The target is the aKG-HExxH-type peptide beta-hydroxylase of Escherichia coli.

Target sequence: MWITIAPFVTTDNVFSPWKGEGRNERGLLHAVYVFSNIKNFWLKVHAQSNHINDFAVKRINEIQKELSTAGHILKSDALTPEGRMLACLCLL

Starting nanobody (VHH), numbered sequentially along the chain: QVQLVETGGGLVQAGGSLRLSCVASGGIFYPEVMGWFRQAPGKERDFVAGILTGSGDAYYQDSVKGRFTISRDNAKNTVYLQMNSLKPEDTAVYYCKALIRSYSSPYYTDNVWGRGTLVTVSS

In silico complex, binder last:
């Protein structure tokens, strides 16, 4: 699902729980997408275990907490409708 | 606290139809996104369909496109999943999920799950 990351007007000083992609809304949306997929990877690893996988559980919980703090991206005027849908699905 | 209650599950023969409902209650927030997930025995809980409550735009997993339709009644805080042309592989517990804005912070969103409703599709 390669619907392009939505183009948007960026601002400095956007809060992000992840350091790296700069502090703009494009970078935040990209990080939301990336970390949602990393969470899904660890969910699959955990589901295939016969035992509790402590590392997978720790990573899932950390990422979910981070995603929870990135919800403000949904209020951004910089997102296109496609970008807003992507963000919603990744945060859901 | 927002609560989600699913109804409409049951036993149906292959080729049949069911309509699931999910009512959001708890008063103060409107969900921004609502959706359906399902979990078959021994499998992960998988995304089925989602809807943006403001625009009504809907999104579907490929395996259900053309057979399932998600819709919303804003006045009732309810989403529906119309499931047509059901197959035995659609057998699962179906869960409603909502993404809501936290009361305590404008930047914090929470995910709320329903309790699930069982759908069994027999051959």
């Amino acid at each position: 699902m390669w619907i392009t990351i939505a183009p948007f007007v960026t601002t400095d000083n956007v809060f992000s729980p992840w350091k790296g992609e700069g502090r703009n809304e494009r970078g935040l949306l990209h990080a939301v997408y990336v970390f949602s997929n990393i969470k899904n990877f660890w969910l699959k690893v955990h589901a295939q275990s016969n035992h509790i996988n402590d590392f997978a559980v720790k990573r899932i919980n950390e990422i979910q907490k981070e995603l929870s703090t990135a919800g403000h991206i949904l209020k951004s005027d910089a997102l296109t409708p496609e970008g807003r849908m992507l963000a919603c699905l990744c945060l859901l | 606290q927002v609560q989600l209650v699913e109804t409409g599950g049951g036993l149906v023969q292959a080729g049949g139809s069911l309509r699931l409902s999910c009512v959001a209650s708890g008063g103060i927030f409107y969900p921004e996104v609502m959706g359906w997930f399902r979990q078959a025995p021994g499998k992960e809980r998988d995304f089925v369909a989602g809807i943006l409550t403001g625009s009504g735009d809907a999104y579907y997993q490929d395996s259900v496109k053309g057979r399932f339709t998600i819709s919303r009644d804003n006045a009732k805080n309810t989403v529906y999943l119309q499931m047509n042309s059901l197959k035995p592989e659609d057998t699962a517990v179906y869960y409603c999920k909502a993404l809501i804005r936290s009361y305590s912070s404008p930047y914090y969103t929470d995910n709320v799950w329903g309790r699930g409703t069982l759908v069994t599709v027999s051959s």

All structures and binding effects described here are computed, not measured.

Against the target, the L52E/P106E mutant is predicted to perform on a par with the starting design. The mutations replace a leucine in CDR2 and a proline in CDR3 with negatively charged glutamates. Neither nanobody can be placed reliably on the target, so there are no contacts to compare, and the starting design is kept.

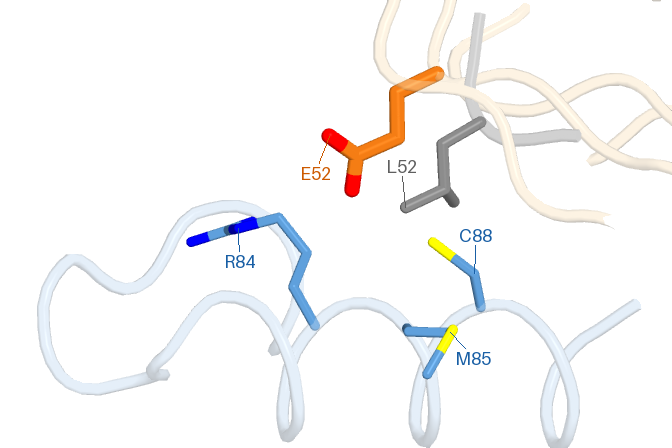
L52E is shown with the old side chain in gray, the new one in orange and target residues R84, M85 and C88 in blue. Throughout, dashed lines are the polar contacts of just the one model drawn; a bond that most other predictions lack is treated as absent in the text.

The Y59V/N111G form of the binder is expected to grip the target about as tightly as the starting design. Where the original had no defined placement, V59 in CDR2 now rests against the target's helical residues R84, M85 and C88, while G111 in CDR3 makes no lasting contact. Valine is a reasonable partner for methionine and cysteine, but the contact brings no clear gain and the pair is dropped.

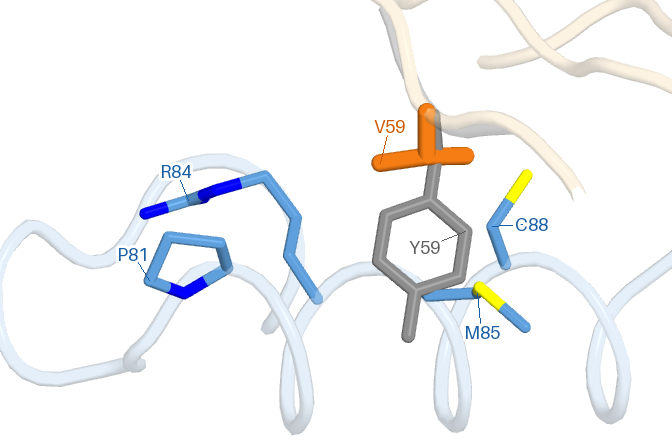
Y59V is shown with target residues R84, M85 and C88, the old binder overlaid on the new pose.

The A58T/P106Y change seems to do nothing for predicted binding. It adds a small hydroxyl-bearing side chain to CDR2 and an aromatic ring to CDR3, but the binder's position remains uncertain. Neither mutation is kept.

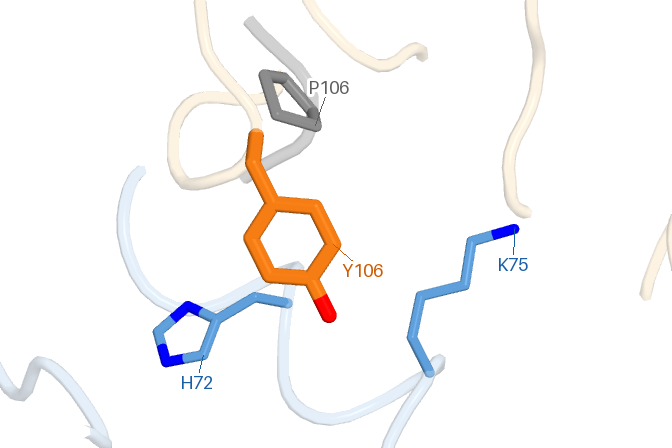
P106Y is shown with target residues H72 and K75.

Carrying L99F/Y107F, the binder forms a modelled interaction that roughly matches that of the starting design. Both CDR3 positions become phenylalanine, one gaining bulk and the other losing a hydroxyl. No dependable interface emerges, and the pair is set aside.

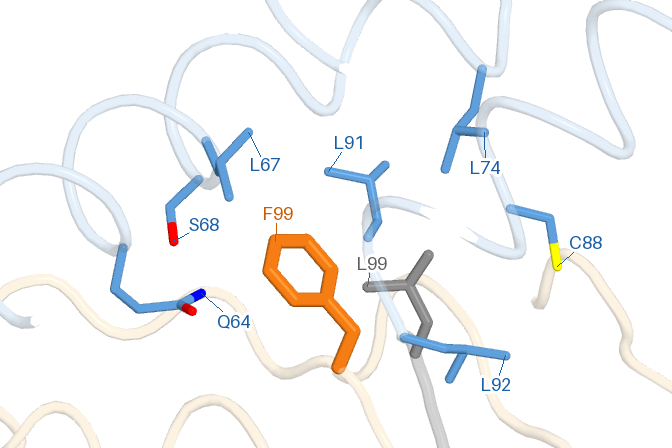
L99F is shown with target residues including L74, C88, L91 and L92.

Against the target, the K97F mutant is predicted to perform worse than the starting design. A flexible, positively charged side chain at the base of CDR3 gives way to a hydrophobic ring. With neither form reliably placed, contacts cannot explain the loss, and the lysine stays.

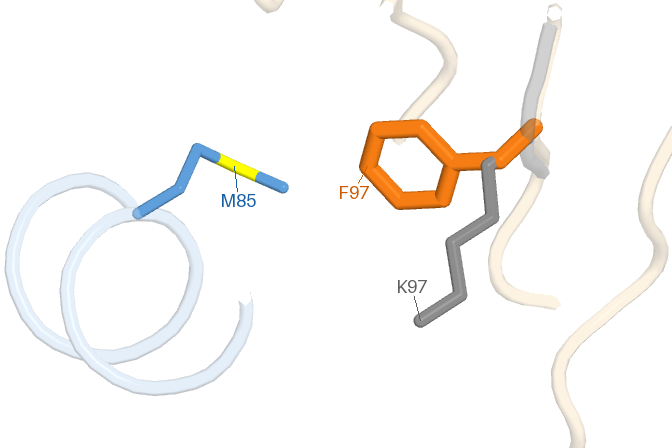
K97F is shown with target residue M85, the old binder overlaid on the new pose.

The T109Y form is expected to hold the target about as tightly as the starting design. Tyrosine offers this CDR3 position a much broader surface than threonine, yet the binder still finds no well-defined position. The starting design remains the best so far.

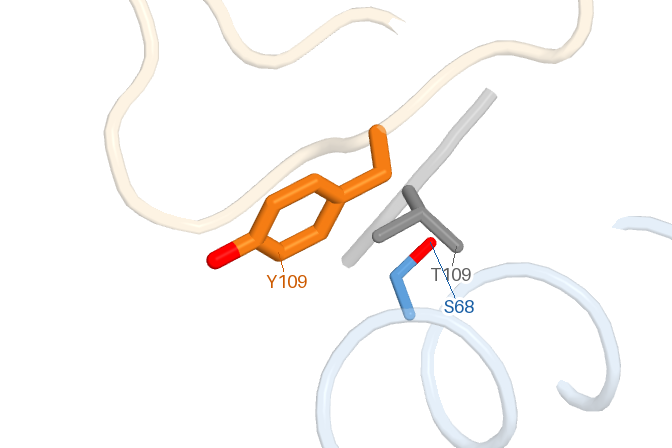
T109Y is shown with target residue S68, the old binder overlaid on the new pose.

The P106L/Y108V change appears to make little difference to computed binding. Two aliphatic side chains enter CDR3, removing a proline's backbone constraint and an aromatic ring. There are again no trustworthy contacts to interpret, and both mutations are dropped.

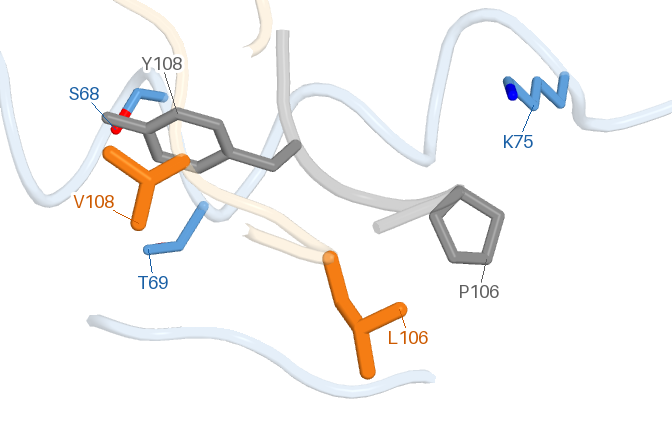
P106L and Y108V are shown with target residues S68, T69 and K75.

With L99F/T109S, the binder's predicted interaction is about equal to that of the starting design. Enlarging one CDR3 side chain and trimming a methyl group from another leaves the placement unresolved, and neither change is retained.

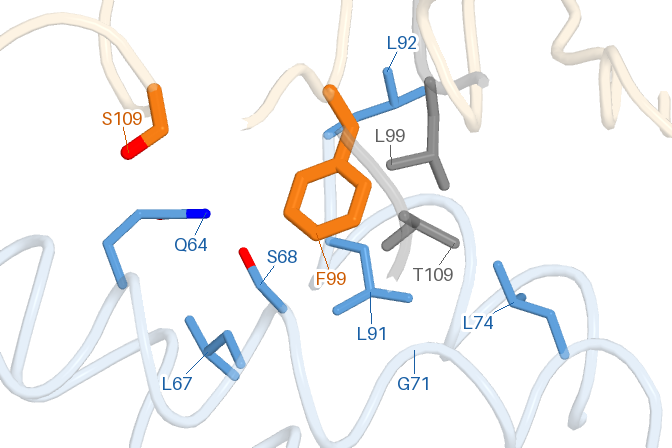
L99F and T109S are shown with target residues including S68, G71, L91 and L92.

Against the target, the L52E/T109Y mutant is predicted to perform far better than the starting design. The binder now takes up a defined position, with E52 in CDR2 lying against target C88. In CDR3, Y109 forms a backbone-to-backbone hydrogen bond with target S68 and packs against S68, G71 and H72 of that helix. Glycine leaves an open patch on a helix surface, which a flat ring may cover well.

T109Y alone brought no gain, so E52 contributes here. Yet L52E brought none alongside P106E, which suggests that the changes at 52 and 109 work together. This mutant becomes the best design so far.

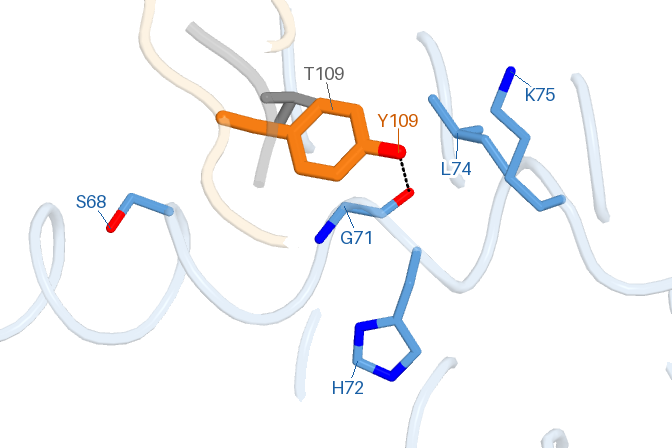
T109Y is shown with target residues S68, G71, H72, L74 and K75.

The A98L/Y109G form is expected to grip the target far less tightly than the best design so far. In CDR3, A98 only grazed target L92, whereas Y109 covered the target helix from S68 to H72. The mutant loses its defined placement and is discarded. Removing the ring and loosening the backbone is a plausible cause, although the larger leucine may also interfere.

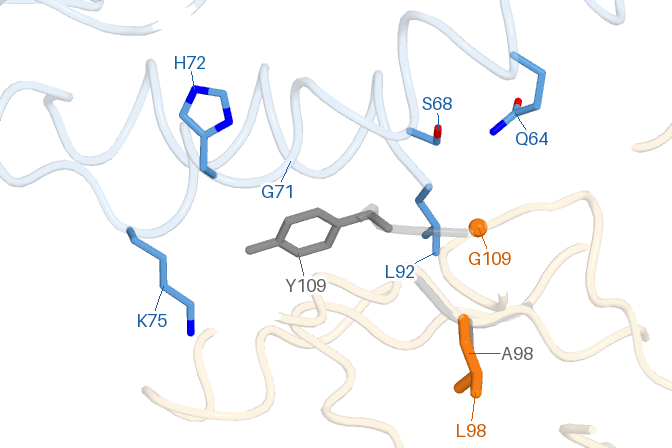
A98L and Y109G are overlaid on the earlier pose, with target residues including S68, G71, H72 and L92.

The Y108F/Y109F change seems to hurt predicted binding, although each CDR3 ring loses only a hydroxyl. Y108 packed against target S68, which F108 merely brushes. F109 still meets the target's S68 but lacks the backbone hydrogen bond and the contacts with G71 and H72. One or both hydroxyls may help seat the loop, and both tyrosines stay.

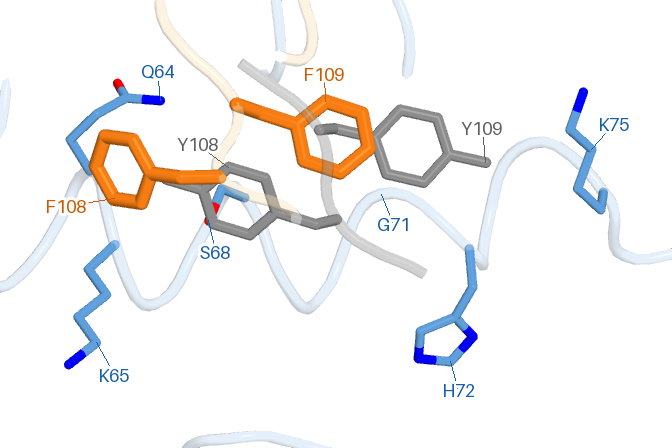
Y108F and Y109F are shown with target residues including S68, G71 and H72.

Carrying Y59S/Y109I, the binder forms a weaker modelled interaction than the best design so far. Its position shifts: S59 in CDR2 touches target L89 as well as the tyrosine's old partner M85, and framework E44 reaches target K44. I109 keeps the backbone hydrogen bond to target S68, adds another to that residue and still meets target G71, but no longer packs against S68 or H72. The smaller side chains may cover the helices less well, though their effects cannot be separated. Neither is kept.

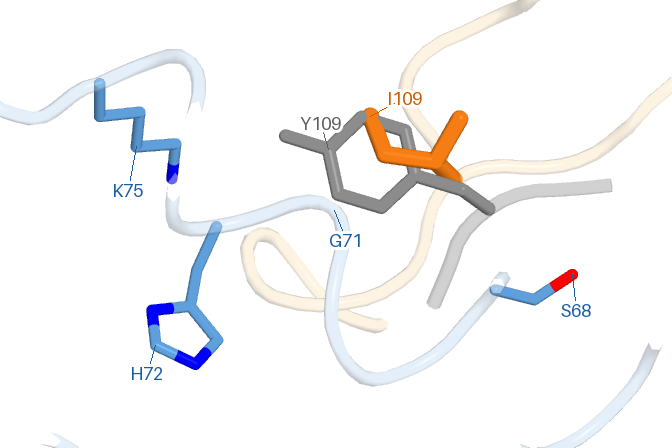
Y109I is shown with target residues S68, G71, H72 and K75.

Against the target, the Y107L/Y109L mutant is predicted to fare far worse than the best design so far. In CDR3, Y107 only skimmed target S68 and T69, while Y109 sat closely on the same helix. With two leucines the binder has no reliable placement, and the mutant is rejected. Every mutant that replaces Y109 has lost ground, which points to a preference for tyrosine, although each also carried a second mutation.

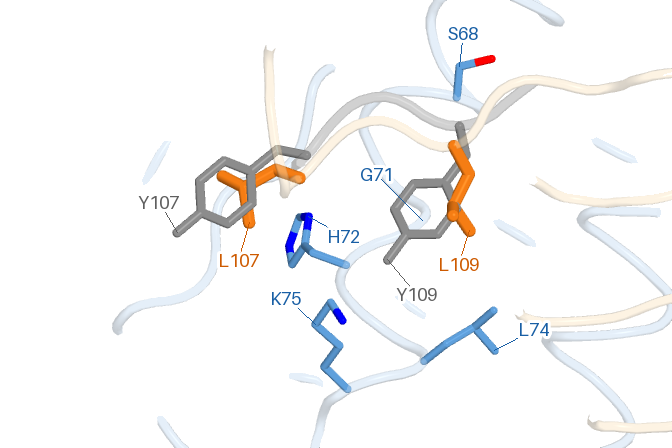
Y107L and Y109L are shown with target residues S68, G71, H72, L74 and K75.

The G35K/N111D form is expected to grip the target about as tightly as the best design so far, but in a different orientation. Previously, G35 in CDR1 grazed target L92, and N111 in CDR3 packed against that leucine and hydrogen-bonded to the backbone of target L91. Now K35 hydrogen-bonds to the target's N53 and to its backbone at H46 and S49, and rests on target A47. D111 hydrogen-bonds to target H46. These mostly polar contacts appear only to substitute for the old ones, and the pair is not adopted.

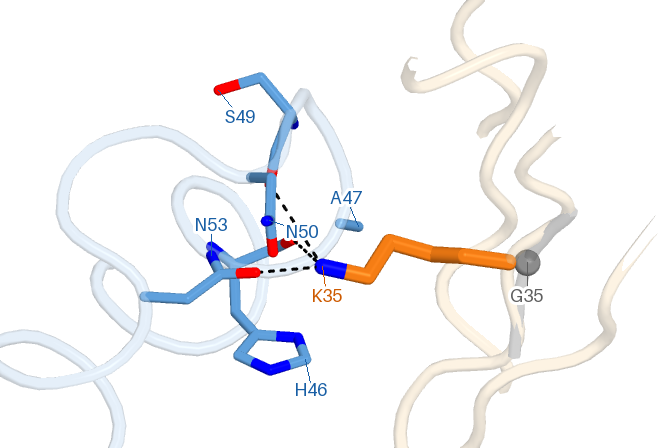
G35K is shown with target residues H46, A47, S49 and N53, the old binder overlaid on the new pose.

The S105Y change seems to help predicted binding. Neither serine nor tyrosine at this CDR3 position touches the target consistently, so the contacts do not explain the gain. The larger residue might influence the shape of the loop. S105Y joins L52E/T109Y in the best design so far.

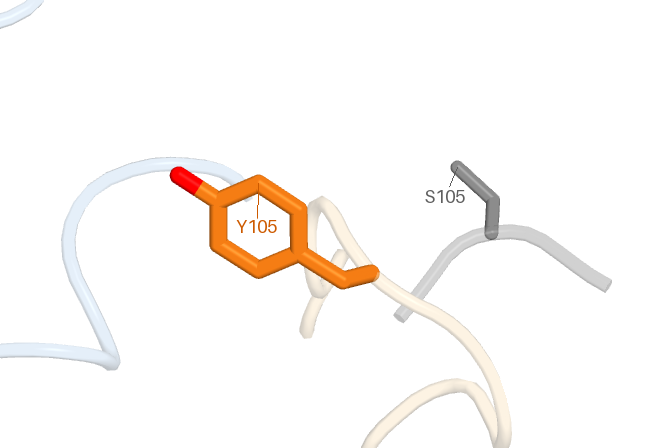
S105Y is shown with the old binder overlaid on the new pose and no target residue near enough to draw.

Carrying S102T/Y108R, the binder forms a stronger predicted interaction than the best design so far. Within CDR3, position 102 has no persistent target contact before or after, and R108 lies against target T69 just as Y108 did in the preceding design. The new contacts arise elsewhere in the loop: L99 meets target L92, Y107 meets target K75, and Y109 hydrogen-bonds to the backbone of target G71. The loop seems to settle more closely, though neither mutation can be credited alone. Both are carried forward.

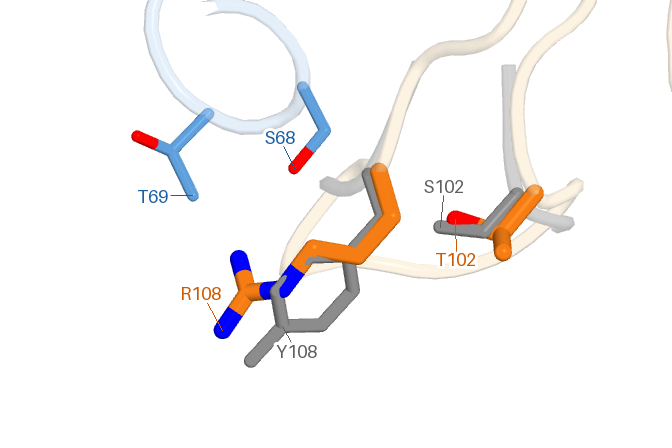
S102T and Y108R are shown with target residues S68 and T69.

Against the target, the K97W/L99A mutant is predicted to perform far worse than the best design so far. In CDR3, K97 packed against target L92 and hydrogen-bonded to its backbone, while L99 lay against target L91 and L92. Tryptophan lacks lysine's flexible reach and charged tip, and alanine offers little hydrophobic surface, so either could explain why the binder can no longer be placed reliably. The earlier loss with K97F also hints that aromatic rings suit position 97 poorly. The mutant is discarded.

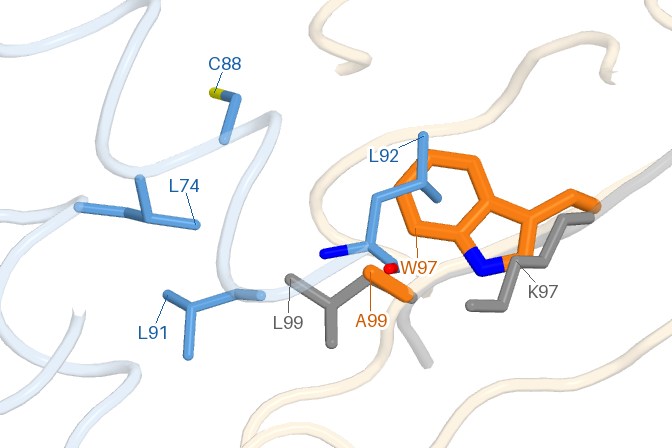
K97W and L99A are overlaid on the earlier pose, with target residues L74, C88, L91 and L92.

The G35I/Y107E form is expected to hold the target far less tightly than the best design so far. G35 in CDR1 sat just within reach of target L92, and Y107 in CDR3 leaned on target K75; the mutant has no dependable placement. Isoleucine may crowd the space beside the target's leucine, or glutamate, despite complementing the lysine's charge, may fail to replace the ring's packing. Neither mutation is kept.

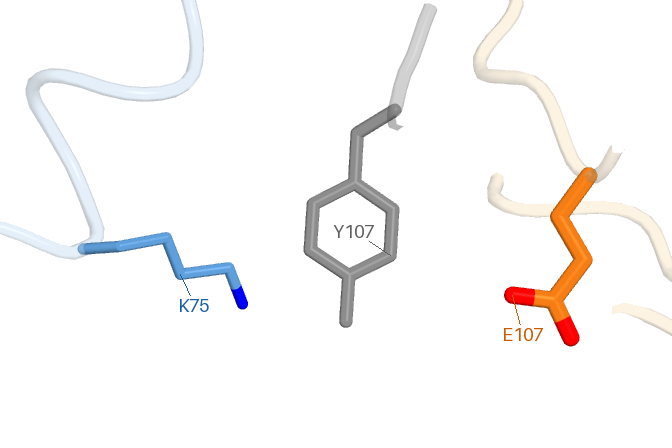
Y107E is overlaid on the earlier pose, with target residue K75.

The best design overall carries L52E/S102T/S105Y/Y108R/T109Y. It is predicted to bind far better than the starting nanobody, and its interface is modelled with moderate confidence.

Final sequence: QVQLVETGGGLVQAGGSLRLSCVASGGIFYPEVMGWFRQAPGKERDFVAGIETGSGDAYYQDSVKGRFTISRDNAKNTVYLQMNSLKPEDTAVYYCKALIRTYSYPYRYDNVWGRGTLVTVSS

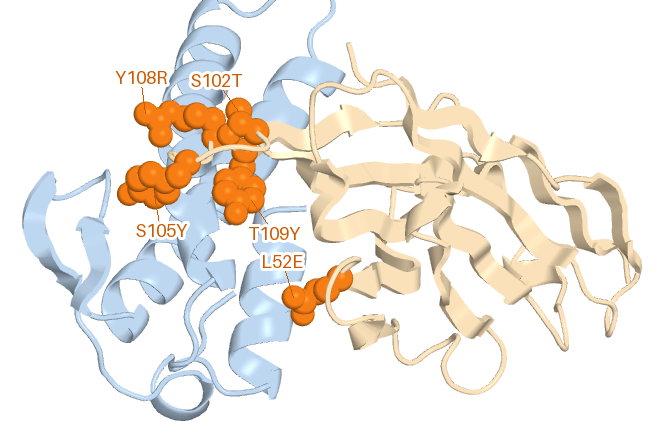
The final complex is shown with the target in pale blue, the binder in pale orange and the mutated side chains as orange spheres.

The predictions favor a binder that spans the target's helical stretch from Q64 to K75 and its end segment from R84 to L92. The central pairing on the binder is tyrosine at 109, lying over target S68 and G71 with hydrogen bonds to the helix backbone, and glutamate at 52, which in the final model touches target C88 and forms a salt bridge with target R84.

The target's end segment is mostly hydrophobic, and it is met by the binder's aliphatic and aromatic V33, F37, F47, Y59 and L99. The polar tips of binder K97 and N111 hydrogen-bond to the target backbone at L92 and L91, respectively. Acidic binder residues supply further partners: E32 and E44 form salt bridges with target K75 and K44, and D110 hydrogen-bonds to target Q64. Binder Y107 also packs against target K75, while binder R101 brings a possibly unfavorable like charge near it. In CDR3, the predictions further favor Y105 and the T102/R108 pair, perhaps for their effect on loop shape.

They argue against replacing binder Y109 or putting an aromatic ring at 97. Shrinking L99, removing the ring at 107 and placing isoleucine at 35 also accompany large predicted losses, although each was tried only with another mutation.